# Substitutions in a minibinder against a bacterial Clan AA aspartic protease

The target was a bacterial Clan AA aspartic protease: MMMGSVNSRREAIIQFVVLGENHQRQAIKAVIDTGYTGFLTLPSAIITKLGLTWYMQEEGILGDGSLCMFNVFEATVIWDGQIKSIEINESETDPLVGMGLLDGYELNIQGFAGGLVTIKPLS

The starting design was a 90-residue minibinder: RSEAEQRRAIAAFRRWLRRALNGPGGEEFRAQLLSLDARGKALYKALYRYLREERVEEARRVARELRRYLRERGAMPELAEAIREFLEAL

Predicted complex (target, then binder):
């Protein structure tokens, strides 16, 4: 089971470790976003620091309707005590955790500042 | 081939691919990948994921398809050769 909290901006926050090159470890605080179907987004600075492997570009549509290309990387994370290889979308926003990492888990959010967030395996 | 031999073949090909992407000449290799059409890109992405997940039979199938795609177009001959070696070792 993983635990986090709701911050003053009404964001459900969870923390976990991303593994990098040369035995690097980086603790990441991320906003849970159930509307994001991928796994995790990270800013370029963290991706570069950890030496994550470029995998491909994906096409996306920005809020203004214009096309843009997003870089996708590979990383290993420690998620609920488990080692997982996942895709990382490069984004300069705060890190987001998507439904890709929540697959097979129950998410519970107490919807107020300081509220408890729990992520619990469904079996 | 034994399960251990198949894992070694996957590991060897993944090592080659990481070097191609991030080693000397990596910018050119990445540009070549990005020049593929939607089908070529989808085959590459599927292969990458199946290798990561050690899904041997899916990786074999997609690797064959990607190699055929590349050879038909005369594209990325180094990748096509690496895939041939991978399939032979698998």
């Amino acid at each position: 089971m993983m635990m986090g909290s709701v911050n003053s901006r009404r964001e459900a926050i969870i923390q976990f470790v991303v593994l990098g090159e040369n035995h690097q470890r980086q603790a990441i605080k991320a906003v849970i976003d159930t509307g994001y179907t991928g796994f995790l987004t990270l800013p370029s600075a963290i991706i570069t620091k950890l030496g994550l492997t470029w995998y491909m570009q994906e096409e996306g549509i920005l809020g203004d309707g214009s096309l843009c290309m997003f870089n996708v990387f590979e990383a290993t994370v420690i998620w609920d005590g488990q080692i997982k290889s996942i895709e990382i979308n490069e984004s300069e926003t705060d890190p987001l955790v998507g439904m890709g990492l929540l697959d097979g888990y129950e998410l519970n959010i107490q919807g107020f500042a300081g509220g408890l967030v729990t992520i619990k395996p469904l079996s | 081939r034994s399960e251990a031999e198949q894992r070694r073949a996957i590991a060897a090909f993944r090592r080659w691919l990481r070097r191609a992407l991030n080693g000397p000449g990596g910018e050119e290799f990445r540009a070549q990948l990005l020049s593929l059409d939607a089908r070529g890109k989808a085959l590459y992405k599927a292969l990458y994921r199946y290798l990561r997940e050690e899904r041997v039979e899916e990786a074999r199938r997609v690797a064959r398809e990607l190699r055929r795609y590349l050879r038909e177009r005369g594209a990325m001959p180094e990748l096509a050769e690496a895939i041939r070696e991978f399939l032979e070792a698998l």

All structures and binding outcomes here were computed, and confirming them would take experiments.

## Round 1: R64→E

Binder R64 sat on helix 4 and had no stable contact with the target. Reversing its charge was predicted to be harmless, with no real gain, so the starting design remained the current lead. E64 also stayed clear of the target, which probably explains the indifference. Elsewhere, binder R49 picked up a salt bridge to target E58.

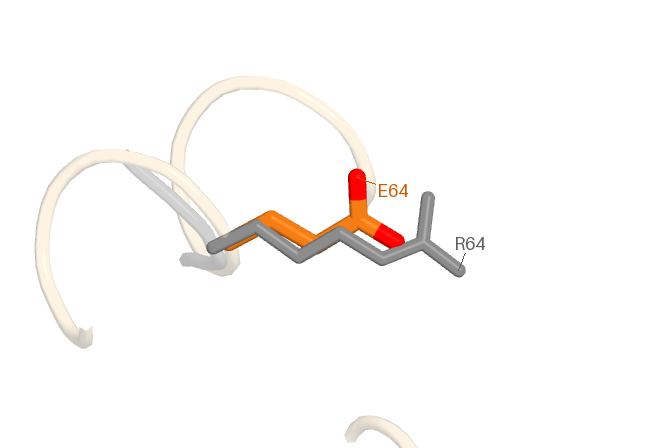
R64→E, with the old side chain in gray and the new in orange; target residues, blue in the close-ups, are too distant to appear here. In every panel, a dashed line is a polar contact in that particular model; the description keeps to bonds found in a majority of the models.

## Round 2: Y44→I

On helix 3, binder Y44 lay against target Y55 and M56 and hydrogen-bonded to the Y55 backbone. With isoleucine there, predicted affinity decreased sharply, and the binder could not be placed reliably on the target. A short, branched side chain offers neither the ring nor the hydroxyl, so the substitution probably cost both the packing and the hydrogen bond.

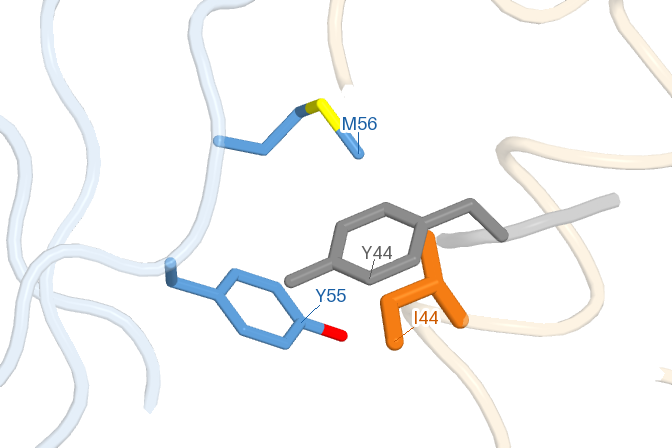
Y44→I beside target Y55 and M56.

## Round 3: R14→A + K45→L + R49→Y

Binder R14, on helix 1, formed a salt bridge with target E74, while K45 and R49, on helix 3, paired with target E58 and E87. The latter two also hydrogen-bonded to target Y55, K45 through its backbone. The variant ranked far lower and gave no dependable complex. Stripping positive charges from a surface facing glutamates was a likely cause, though the individual effects could not be separated.

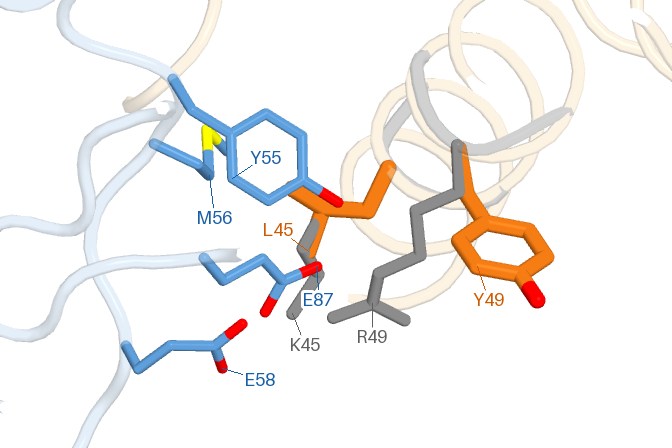
K45→L and R49→Y, overlaid on the earlier design's pose, with target Y55, M56, E58 and E87.

## Round 4: Y44→G + Y48→N + R49→I

All three helix 3 residues touched target Y55. Binder Y48 also hydrogen-bonded to target E74, and R49 paired with target E87. The result was a large predicted loss, with no trustworthy binding mode. The smaller replacements probably dismantled the packing around target Y55, and glycine may also have weakened the helix.

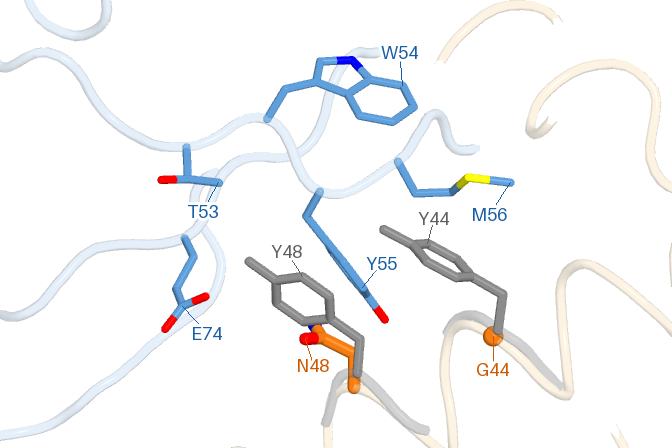
Y44→G and Y48→N, superposed on the earlier design's pose, near target T53, W54, Y55, M56 and E74.

## Round 5: R19→E + L34→M + Y44→F + A75→E

Binder L34, on helix 2, rested against target W54 and Q57, and Y44 bonded to the backbone of target Y55. R19 in helix 1 and A75 in a loop had no lasting target contacts. Computed binding went down steeply, and the binder's position became uncertain. Phenylalanine keeps the ring at 44 but lacks the hydroxyl, making that hydrogen bond one suspect. Added negative charge against an acidic site was another.

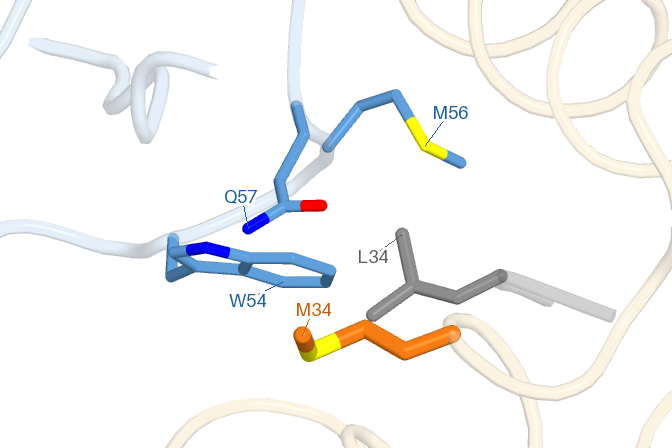
L34→M next to target W54, M56 and Q57.

## Round 6: L21→S + K41→F + Y48→M + R49→N

In the current lead, L21 of helix 1 touched target W54 and K41 of helix 3 touched target M56. Binder Y48 and R49 together engaged target Y55, E74 and E87. This set was predicted to be very harmful, and no convincing complex emerged. Serine would cover little of the tryptophan, while methionine and asparagine would be poorer partners for the glutamates. Any of these could have contributed.

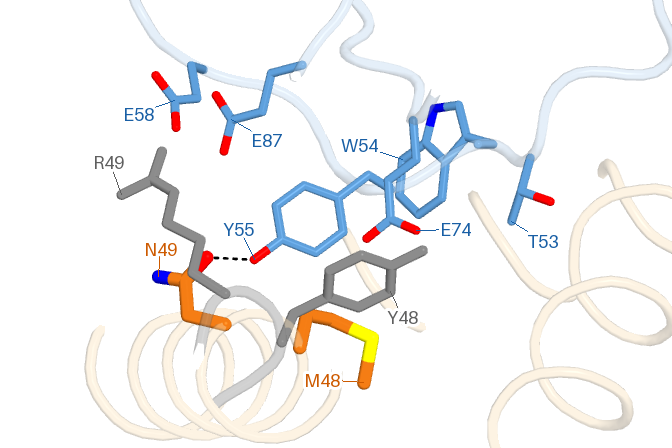
Y48→M and R49→N among target T53, W54, Y55, E58, E74 and E87.

## Round 7: R14→K + R30→Y + L34→H + Y44→F

Binder R30 and L34, both on helix 2, leaned on target W54. R14 paired with target E74, and Y44 held target Y55 and M56. Predicted affinity decreased greatly, leaving no reliable interface to inspect. As in round 5, the hydroxyl at 44 was gone, but both rounds also replaced L34, so neither isolated the cause.

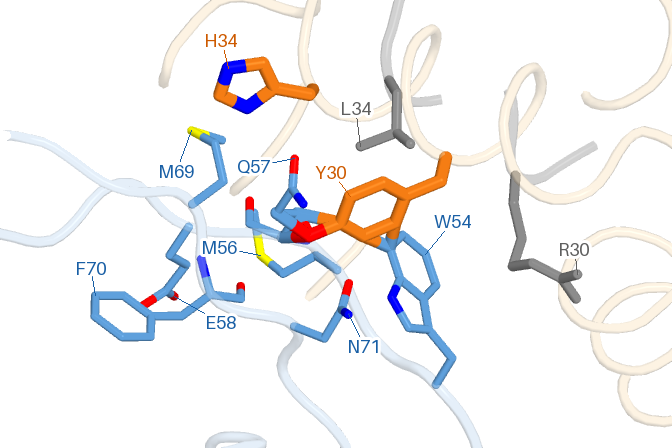
R30→Y and L34→H with nearby target residues, including W54, M56, Q57 and E58.

## Round 8: Y48→R

Binder Y48 lay against target Y55 and E74 and hydrogen-bonded to that glutamate. The arginine variant ranked far higher and became the current lead.

R48 kept the contact with target Y55, formed a salt bridge with E74 and hydrogen-bonded to the W54 backbone. Arginine probably suited this setting because its aliphatic stem can lie along a ring while its charged tip serves several acceptors. Binder N22 also gained a hydrogen bond to the backbone of target G51, whereas R49 lost its bonds to target Y55 and E87.

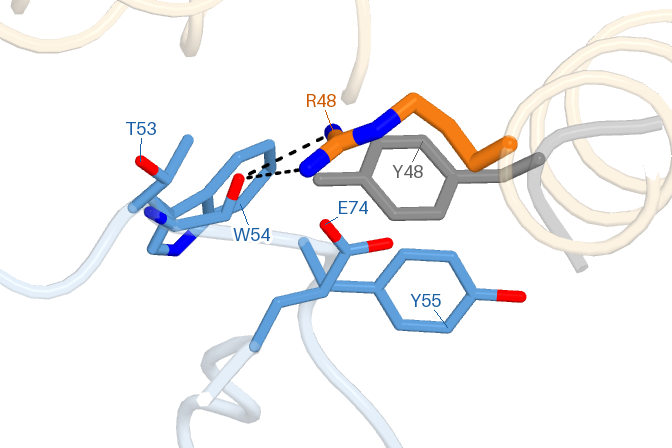
Y48→R with target T53, W54, Y55 and E74.

## Round 9: L33→Y + Y44→I + K45→V + R52→L

Binder L33, on helix 2, touched target W54. Y44 and K45 engaged target Y55 and M56, with K45 also pairing with target E58. Further along helix 3, R52 touched target S85 and formed salt bridges with E74 and E87. A large predicted loss followed, without a credible docked arrangement. Y44→I had been very damaging alone and may have sufficed, although removing two positive charges could have added to it.

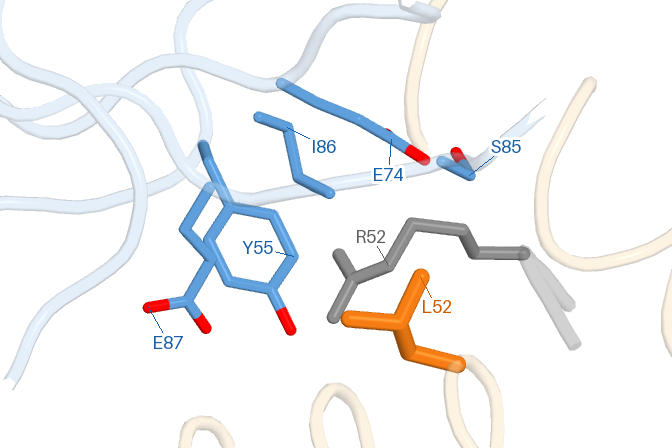
R52→L facing target Y55, E74, S85, I86 and E87.

## Round 10: L33→Y

Here only binder L33, in contact with target W54, was replaced. Computed binding went down by a wide margin, and the round 8 design stayed the current lead.

Y33 still touched target W54, but binder L34 no longer did. Binder R18 lost its contact with target E21, and N22 traded its hydrogen bond to target G51 for one to T53. New hydrogen bonds also joined binder R14 to target S85 and the R48 backbone to target Y55. The larger ring seemed to disturb this particular interface without gaining a partner of its own, though the contacts did not explain the size of the loss.

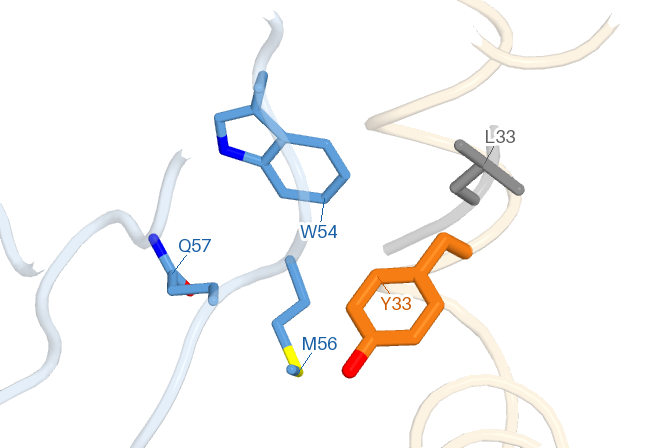
L33→Y beside target W54, M56 and Q57.

## Round 11: R14→Y + L21→I + Y44→R + R48→G

Binder R14 and R48 both paired with target E74, and L21 touched target T53 and W54. Y44 and R48 bonded to the target backbone at Y55 and W54, respectively. The combination ranked far lower, and its placement on the target was unresolved. Glycine could replace nothing that R48 had done, and losing the ring at 44 and the charge at 14 probably compounded the damage.

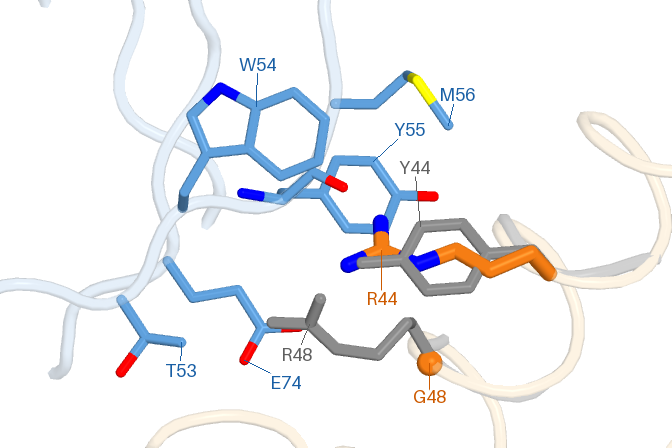
Y44→R and R48→G, laid over the earlier design's pose, with target T53, W54, Y55, M56 and E74.

## Round 12: R30→Q + L33→Y + R48→Y

Binder R30 and L33 both touched target W54, while R48 engaged target Y55, E74 and the W54 backbone. Predicted affinity increased, and all three substitutions passed into the current lead.

The binder shifted on the target. Q30 kept the contact with target W54, and Y33 now spanned target W54 and M56 and hydrogen-bonded to the Q57 backbone. The restored Y48 lay against target Y55, M56 and E87 and bonded to E74. Binder L17 and L21 both gained contact with target Y55, although L34 left target W54 and R18 lost its packing against target E21.

Tyrosine at 33 had been harmful alone, and tyrosine at 48 had earlier trailed arginine. Their value therefore appeared to depend on context, perhaps because the shifted pose let both rings pack more fully. No single substitution could be credited.

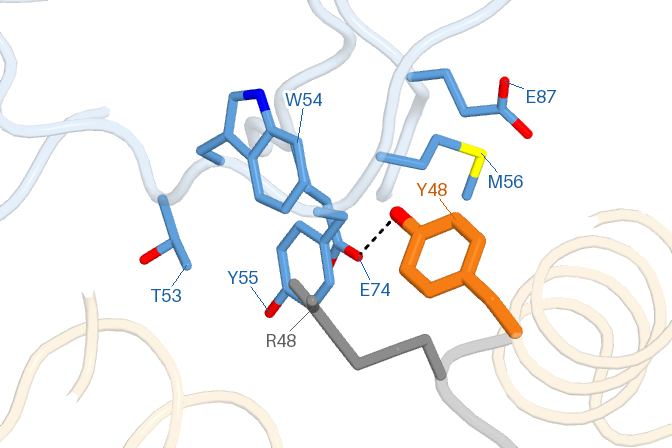
R48→Y among target T53, W54, Y55, M56, E74 and E87.

## Round 13: N22→G + A38→P + Y50→A + V62→A

Binder N22, on helix 1, touched and hydrogen-bonded to target T53. A38 and Y50 on helix 3 and V62 on helix 4 made no persistent target contacts. Together the substitutions were predicted to be helpful, and this variant took over as the current lead.

G22 only grazed target T53, binder L21 lost contact with that threonine, and P38, A50 and A62 remained off the interface. However, binder K45 gained a hydrogen bond to the backbone of target Q57, and R52 gained packing against target F39 and I86. The benefit may have been indirect, through a small reseating of helix 3, but the contacts did not show which substitution was responsible.

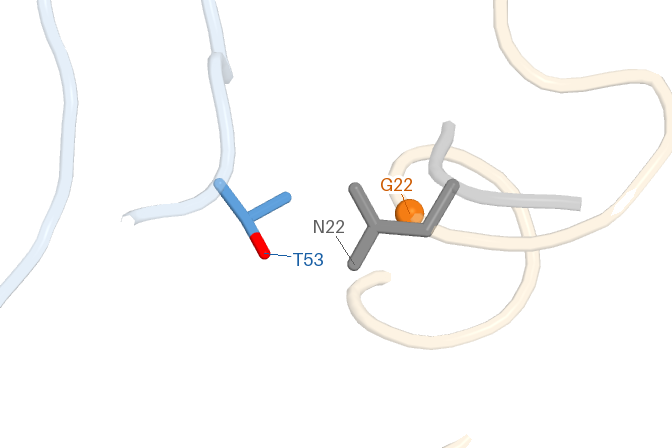
N22→G next to target T53.

## Round 14: Q30→S + L34→Y + Y48→F

Binder Q30 touched target W54, and L34 touched target Q57. Y48 lay against target Y55, M56, E74 and E87, with a hydrogen bond to E74. The variant ranked far below the current lead.

S30 still reached target W54, Y34 touched both W54 and Q57, and F48 kept all of the tyrosine's packing partners. The evident casualty was the hydrogen bond to target E74. A nonpolar ring against a carboxylate could be costly, although the helix 2 substitutions may have shared the blame.

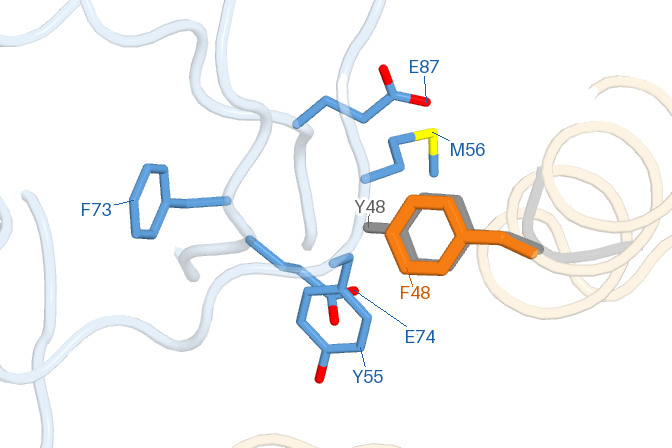
Y48→F with target Y55, M56, F73, E74 and E87.

## Round 15: L21→T + G22→N + Y33→L + R64→E

Binder L21 covered target W54 and Y55, and Y33 covered target W54 and M56. G22 just brushed target T53, and R64 lay outside the interface. Computed binding went down substantially.

T21 and L33 each reached only target W54. Binder L17 lost target Y55, and Y44 and K45 lost their hydrogen bonds to the target backbone. New contacts, including a bond from N22 to the backbone of target W54, did not compensate. Since R64→E had been neutral earlier, the smaller side chains at 21 and 33 were plausible causes, though an effect of N22 could not be excluded.

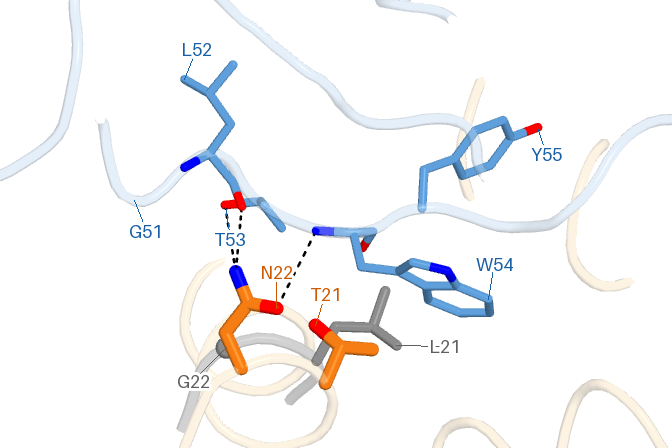
L21→T and G22→N along target residues G51 to Y55.

## Round 16: A42→S

Binder A42 belonged to helix 3 but had no consistent target contact. Predicted affinity was essentially unchanged, and the substitution was not kept. S42 found no partner on the target either, so its hydroxyl presumably had little to contribute.

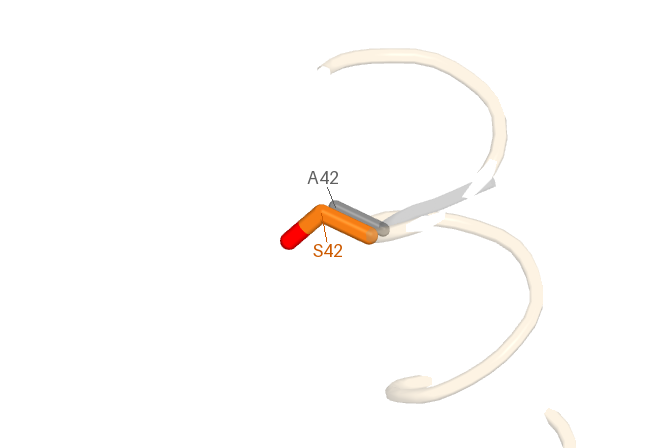
A42→S, with no target residue near enough to be shown.

## Round 17: R52→Y

Binder R52 lay against target F39, S85 and I86, hydrogen-bonded to the S85 backbone and formed a salt bridge with E87. Tyrosine brought a large predicted loss.

Y52 preserved the backbone hydrogen bond and touched target F39, I86 and E87, but it could not form the salt bridge. Binder R49 also lost its packing against target E87. With so much else retained, the missing positive charge was the likeliest explanation.

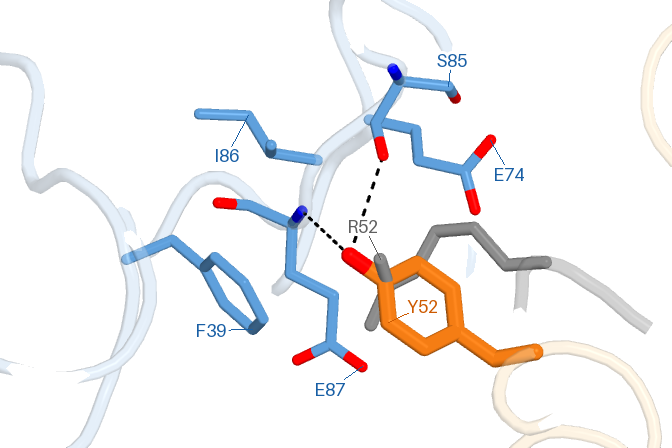
R52→Y facing target F39, E74, S85, I86 and E87.

## Round 18: R18→Q + G22→Y + Y48→H + R52→W

On helix 1, binder R18 paired with target E21 and touched target T53, which G22 only skimmed. Y48 and R52 supplied extensive packing along with their bonds to target E74 and E87. These substitutions were predicted to be strongly harmful, and no well-defined complex was obtained. Removing both arginines, shortening residue 48 and adding bulk at 22 and 52 probably spoiled both charge pairing and fit.

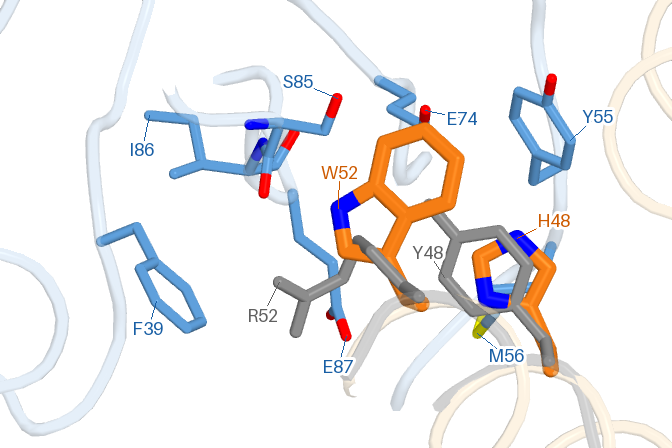
Y48→H and R52→W, placed on the earlier design's pose, with target F39, Y55, M56, E74, S85, I86 and E87.

## The final design and what the target wants

The best design overall came from round 13: RSEAEQRRAIAAFRRWLRRALGGPGGEEFQAQYLSLDPRGKALYKALYRALREERVEEARRAARELRRYLRERGAMPELAEAIREFLEAL

It carried N22→G + R30→Q + L33→Y + A38→P + Y50→A + V62→A, with position 48 back at its original tyrosine. It ranked far higher than the start, and its interface was predicted with confidence.

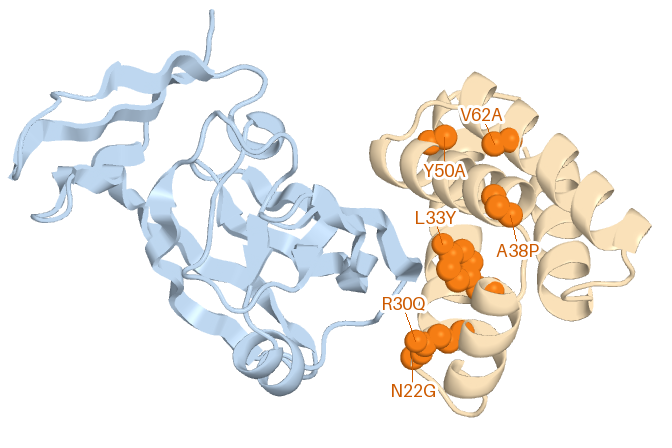
The final complex, with the target in pale blue, the binder in pale orange and side chains that differ from the start as orange spheres.

The predictions favored a binder that covered target W54, Y55 and M56 with nonpolar and aromatic side chains, here L17, L21, Y33, Y44 and Y48, flanked by Q30 and L34. At binder position 44 they favored tyrosine, which combined packing with a hydrogen bond to the target backbone. At 48 they favored a side chain that could both lie against target Y55 and bond to target E74, either arginine or tyrosine depending on its surroundings. Tyrosine at 33 was favored only together with Q30 and Y48.

Around that patch, the predictions favored positive charge opposite the target's glutamates. Binder R14 met target E74, R18 met E21, K45 and R49 met E58, and R49 and R52 met E87. The evidence was clearest for R52, the only one of these replaced alone.

They disfavored replacing Y44 or R52 and, on the less direct evidence of combined substitutions, removing the other salt bridges, dropping the polar tip at 48 or shrinking the side chains over target W54 and Y55. Single substitutions off the interface, at binder positions 42 and 64, made little predicted difference.